Researcher: A phenylalanine on a target loop marks this site, beside a strand and a helix that offers both greasy and charged side chains. The target is an HTH asnC-type domain-containing protein, with this sequence: MPSELDRTDKALLAALQGNARLTIAELAEHVALTTSPCWRRVKILEENAVITGYQAILSPKALGYGVTAFVSVMMESHSQEMARSFEQRLLEIPEIVACHNVSGRYDFLLEVVAKDLESFGEFAREVLQTLPAVKEIYSSFSFKSVKPSRVIPVLG

The starting design is an 89-residue minibinder: GDDDDDDPFNLNLDFSWVKPQYSDEPAERLLRQIRKSLRRIRRYAKKTDDDEDRRLAKEMAKNIKRLLKSEKRVYKERKKKRKKKKKKR

How do they meet?

Modeller: A short binder strand pairs with the target's strand and sets binder Phe15 in a pocket lined by target Phe120, Gly121, Ala124 and Phe141. The binder's second helix runs from that loop phenylalanine, Phe143, past target Leu117 to Arg125. All structures and binding changes here are computed, with no measurement to confirm them.

Researcher: Does p.Ser70Asn + p.Glu71Gln hurt or help binding?

Modeller: It hurts badly, by prediction. On the second helix, Ser70 rests against target Glu118, and Glu71 forms a salt bridge with target Arg125. The variant has no reliable placement, so I cannot separate the added bulk from the lost charge.

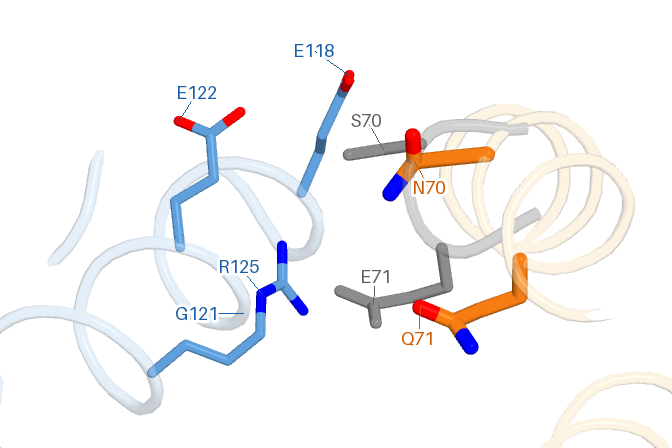
Binder edits p.Ser70Asn + p.Glu71Gln, with old side chains gray, new ones orange, and target Glu118, Gly121, Glu122 and Arg125 blue. These views use one predicted model apiece and draw its polar contacts as dashes; the text goes by what most predictions agree on, which may be fewer bonds.

Researcher: Rate p.Phe15Trp + p.Leu67Ile as positive, negative or null for affinity.

Modeller: Negative, the prediction says. Binder Phe15 fills the pocket, while Leu67 on the second helix leans on target Leu117. A larger ring or a beta-branched helix residue may fit poorly, but the variant's position is too uncertain to tell.

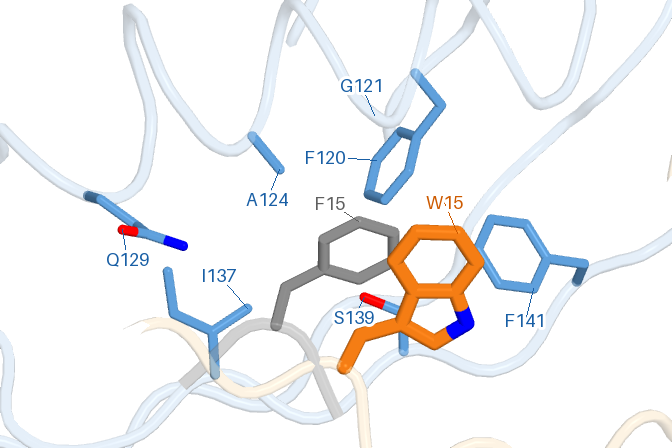
Binder edit p.Phe15Trp, laid onto the earlier pose, with target Phe120, Gly121, Ala124, Gln129, Ile137, Ser139 and Phe141.

Researcher: Does the p.Leu13Ala + p.Leu67Phe variant hold on as well as before?

Modeller: No, it is predicted to hold on far less well, with no dependable bound arrangement. Binder loop residue Leu13 touches target Phe141 and pairs backbones with Ser139. Alanine trims that greasy contact, and Phe67 may crowd target Leu117; either could be responsible. The start remains the best design so far.

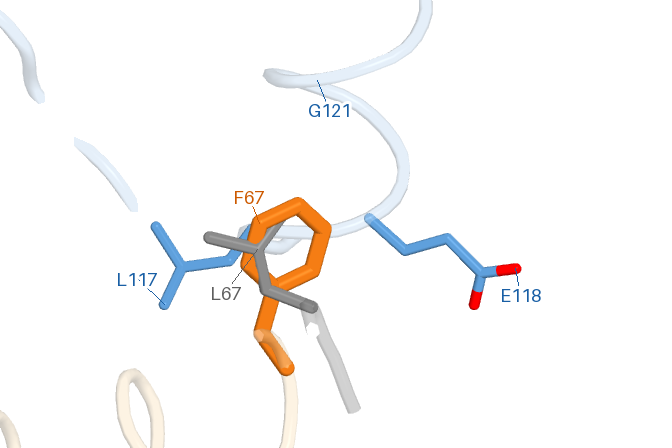
Binder edit p.Leu67Phe, with target Leu117, Glu118 and Gly121.

Researcher: Does p.Val18Pro leave binding intact?

Modeller: Yes, and predicted binding improves, so the edit is kept. Val18, in the loop after the binder strand, has no lasting target contact, whereas Pro18 makes a backbone hydrogen bond to target Gln129. The pose also shifts: binder Phe15 now pairs with target Ser139, and binder Trp17 occupies the pocket. Binder Asp14 gains hydrogen bonds to target Tyr138 and Ser140, while binder Leu11 leaves target Leu117 and Phe141. Proline's restricted backbone may favor this new strand alignment.

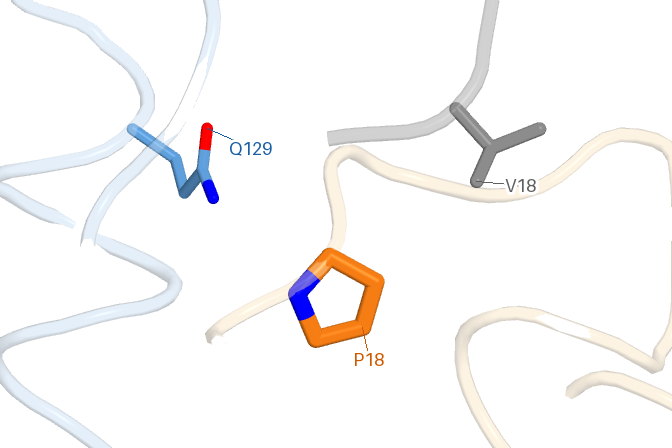
Binder edit p.Val18Pro, with the old binder laid onto the new pose, beside target Gln129.

Researcher: Would p.Ser70His hurt how the binder sticks?

Modeller: Yes, it is predicted to hurt, and it is dropped. His70 still touches target Glu118 and adds a hydrogen bond to Glu122. However, binder Arg73 loses its salt bridge to Glu118, and binder Pro18 and Asn63 lose hydrogen bonds. The ring may gain its contact by unsettling others.

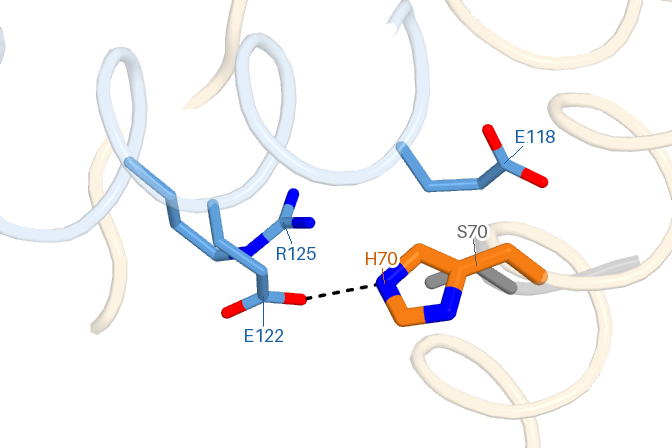
Binder edit p.Ser70His, with target Glu118, Glu122 and Arg125.

Researcher: Say whether p.Asn63Gln hurts or helps.

Modeller: Neither, as modelled, so Asn63 stays. Both amides reach from the second helix to hydrogen-bond with the backbone of target Leu117, which may explain the tolerance. Gln63 also touches target Asp116, while binder Asp14 loses contact with target Tyr138.

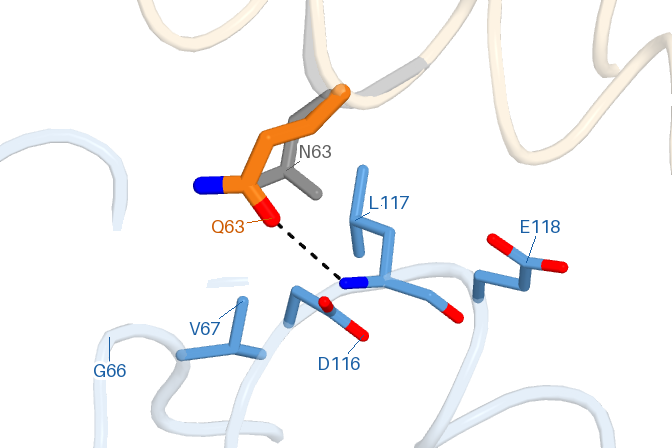
Binder edit p.Asn63Gln, with target Gly66, Val67, Asp116, Leu117 and Glu118.

Researcher: How does p.Trp17Lys + p.Asp53Ile + p.Glu71Gln rate for affinity?

Modeller: Strongly negative in the prediction, and the step is discarded. Charged lysine replaces the binder's aromatic ring in the greasy pocket, and the second helix gives up salt bridges from Asp53 to target Lys144 and from Glu71 to target Arg125. No trustworthy pose emerges. I suspect the tryptophan loss most, but it is not isolated.

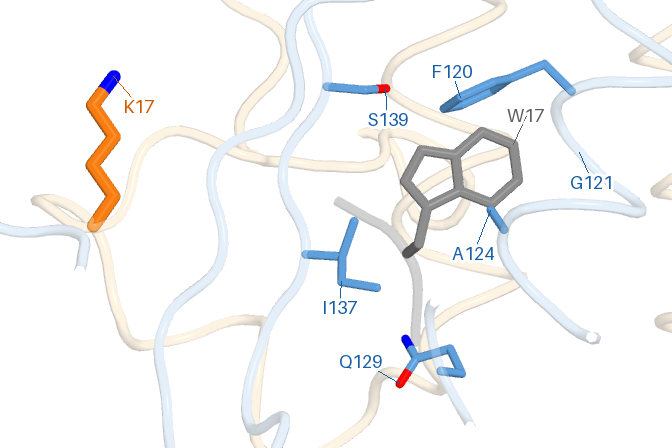
Binder edit p.Trp17Lys, laid onto the earlier pose, with target Phe120, Gly121, Ala124, Gln129, Ile137 and Ser139.

Researcher: With p.Ser16Lys + p.Leu56Arg, does the binder still hold on as well?

Modeller: Yes, and even better by prediction, making this the best design so far. On the binder strand, Ser16 only grazes target Ile137 and Tyr138; the longer, positive Lys16 lies against Tyr138 and forms a salt bridge with target Glu136. On the second helix, Arg56 keeps leucine's contacts with target Phe143 and Lys144, though it brings like charges together. The new bridge is a plausible cause, but the edits come as a pair.

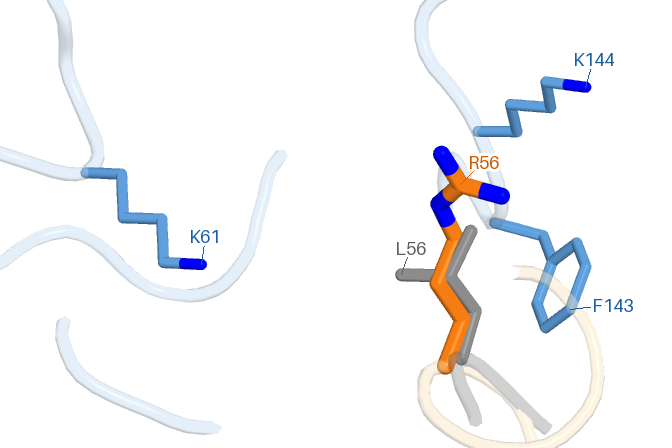
Binder edit p.Leu56Arg, with target Lys61, Phe143 and Lys144.

Researcher: Is binding intact after p.Leu11Met + p.Phe15Leu + p.Pro20Ser?

Modeller: Yes, computed binding is essentially untouched, and none is carried forward. Binder Met11 meets target Phe143 as leucine does, and Ser20 gives up only a faint loop contact with target Gln129. Binder Leu15 retains the backbone pairing with target Ser139 and the contact with Phe141, suggesting that this position, now outside the pocket, can do without a ring.

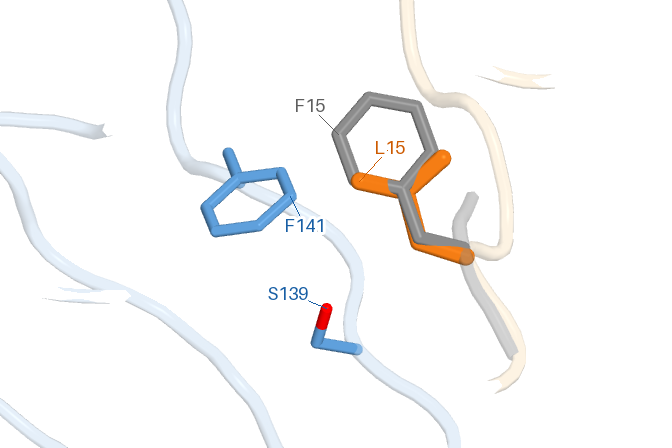
Binder edit p.Phe15Leu, with target Ser139 and Phe141.

Researcher: Would p.Leu11Met alone hurt?

Modeller: No, no real effect is expected. Either hydrophobic side chain reaches from the binder loop to target Phe143, so they seem interchangeable. Leu11 stays.

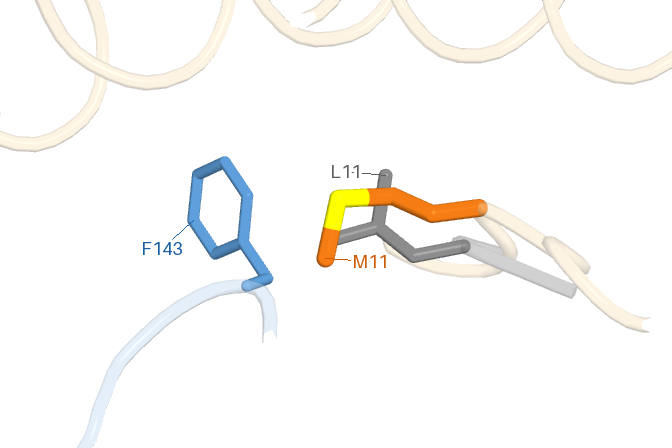
Binder edit p.Leu11Met, with target Phe143.

Researcher: Does p.Ala57Pro help or hurt?

Modeller: It hurts predicted binding severely, so Ala57 stays. That alanine sits within the second helix, against target Phe143, and the variant cannot be placed with confidence. Proline lacks the backbone hydrogen that a helix needs, so it probably distorts this stretch.

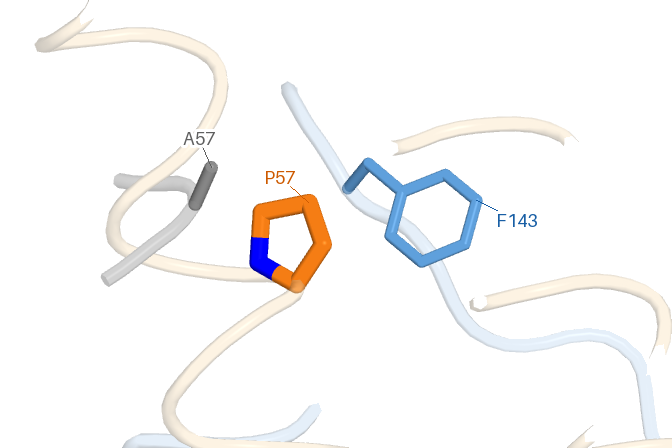
Binder edit p.Ala57Pro, with target Phe143.

Researcher: Is p.Ala27Tyr positive, negative or null for affinity?

Modeller: Positive, as computed, and it is kept. Neither residue at this position on the binder's first helix touches the target consistently. Binder Lys19 gains a salt bridge with target Glu76 elsewhere, but the contacts do not explain how tyrosine helps.

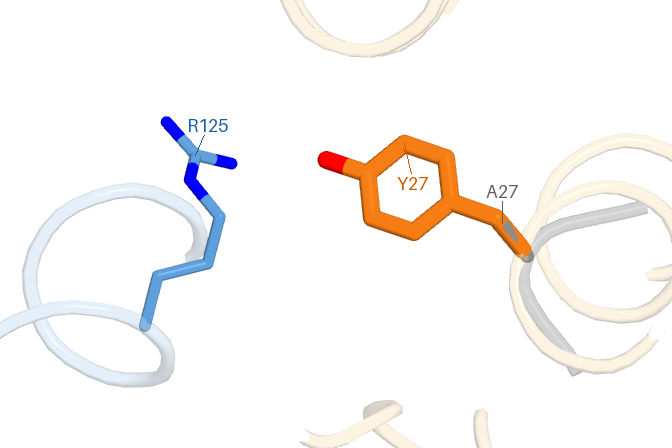
Binder edit p.Ala27Tyr, with target Arg125.

Researcher: Does the p.Arg78His variant hold on as well as before?

Modeller: Yes, about as well in the prediction, and the edit is not adopted at this step. Neither side chain at this second-helix position has a steady target partner. A salt bridge from binder Arg73 to target Glu118 appears, without evident benefit.

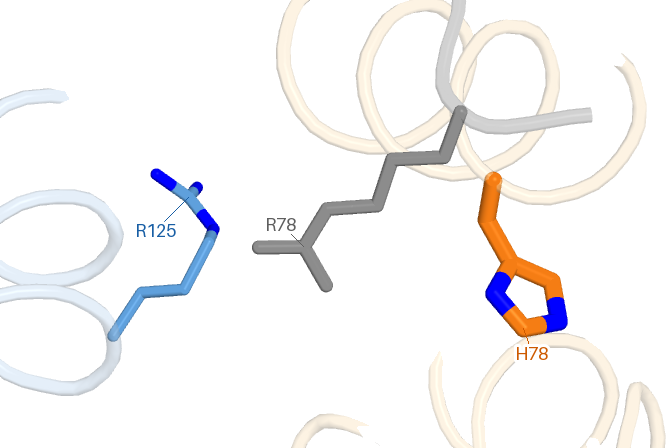
Binder edit p.Arg78His, with target Arg125.

Researcher: Does p.Leu13Phe + p.Asp14Val + p.Arg78His leave binding intact?

Modeller: Yes, and modelled binding improves, so all three are kept. In the binder loop, Val14 trades aspartate's hydrogen bond to target Ser140 for nonpolar contact with Tyr138. Binder Phe13, like the leucine, only brushes the target strand, and His78 still has no partner. Since p.Arg78His alone is neutral, the loop edits probably matter, though their shares are unknown.

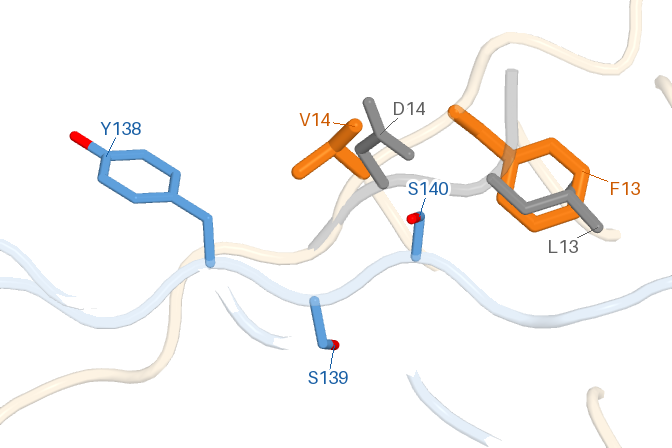
Binder edits p.Leu13Phe + p.Asp14Val, with target Tyr138, Ser139 and Ser140.

Researcher: Would p.Glu71Gln hurt how it sticks?

Modeller: No, the prediction shows no real effect, and Glu71 stays. Gln71 loses the salt bridge to target Arg125 and merely skims Gly121, so the bridge looks dispensable here. That casts suspicion on the accompanying edits in the earlier steps containing p.Glu71Gln, although those start from different designs.

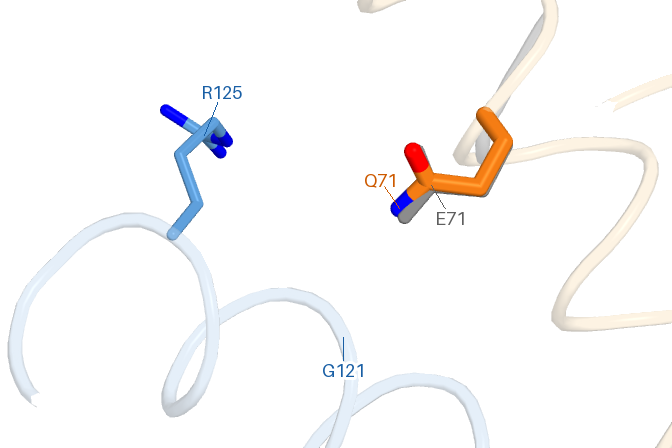
Binder edit p.Glu71Gln, with target Gly121 and Arg125.

Researcher: Which design comes out best overall?

Modeller: The one carrying p.Leu13Phe + p.Asp14Val + p.Ser16Lys + p.Val18Pro + p.Ala27Tyr + p.Leu56Arg + p.Arg78His. It is predicted to bind far better than the start, with a confidently modelled interface. Its sequence is: GDDDDDDPFNLNFVFKWPKPQYSDEPYERLLRQIRKSLRRIRRYAKKTDDDEDRRRAKEMAKNIKRLLKSEKRVYKEHKKKRKKKKKKR

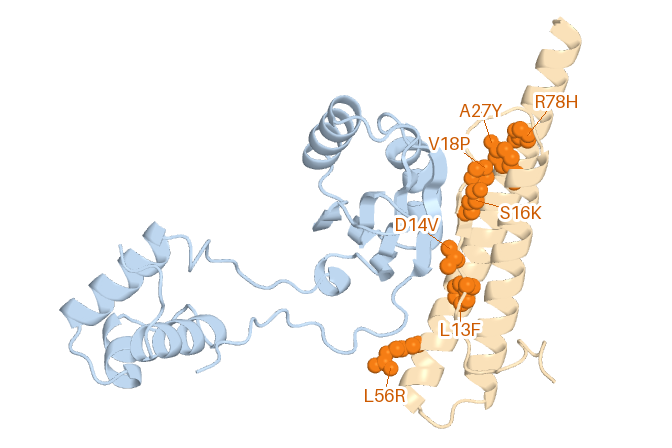
The whole final complex, with the target pale blue, the binder pale orange, and side chains that differ from the start as orange spheres.

Researcher: What does this target want from a binder?

Modeller: The predictions favor a short strand paired with target Ile137 and Ser139, with an aromatic residue, Trp17, in the pocket and Pro18 just beyond. Alongside, they favor hydrophobic side chains at binder positions 14 and 15 against target Tyr138 and Phe141, and lysines at 16 and 19 facing target Glu136 and Glu76. Binder Tyr27 helps for unclear reasons.

Binder Leu11, Ile41, Tyr44 and Ala57 give target Phe143 a largely nonpolar surround. Binder Ile64 and Leu67 cover target Leu117, while an amide at position 63 bonds to its backbone.

The predictions argue against proline at binder position 57 and against enlarging Ser70. Replacing Trp17 or Leu67 also looks risky, though that evidence comes only from combined edits.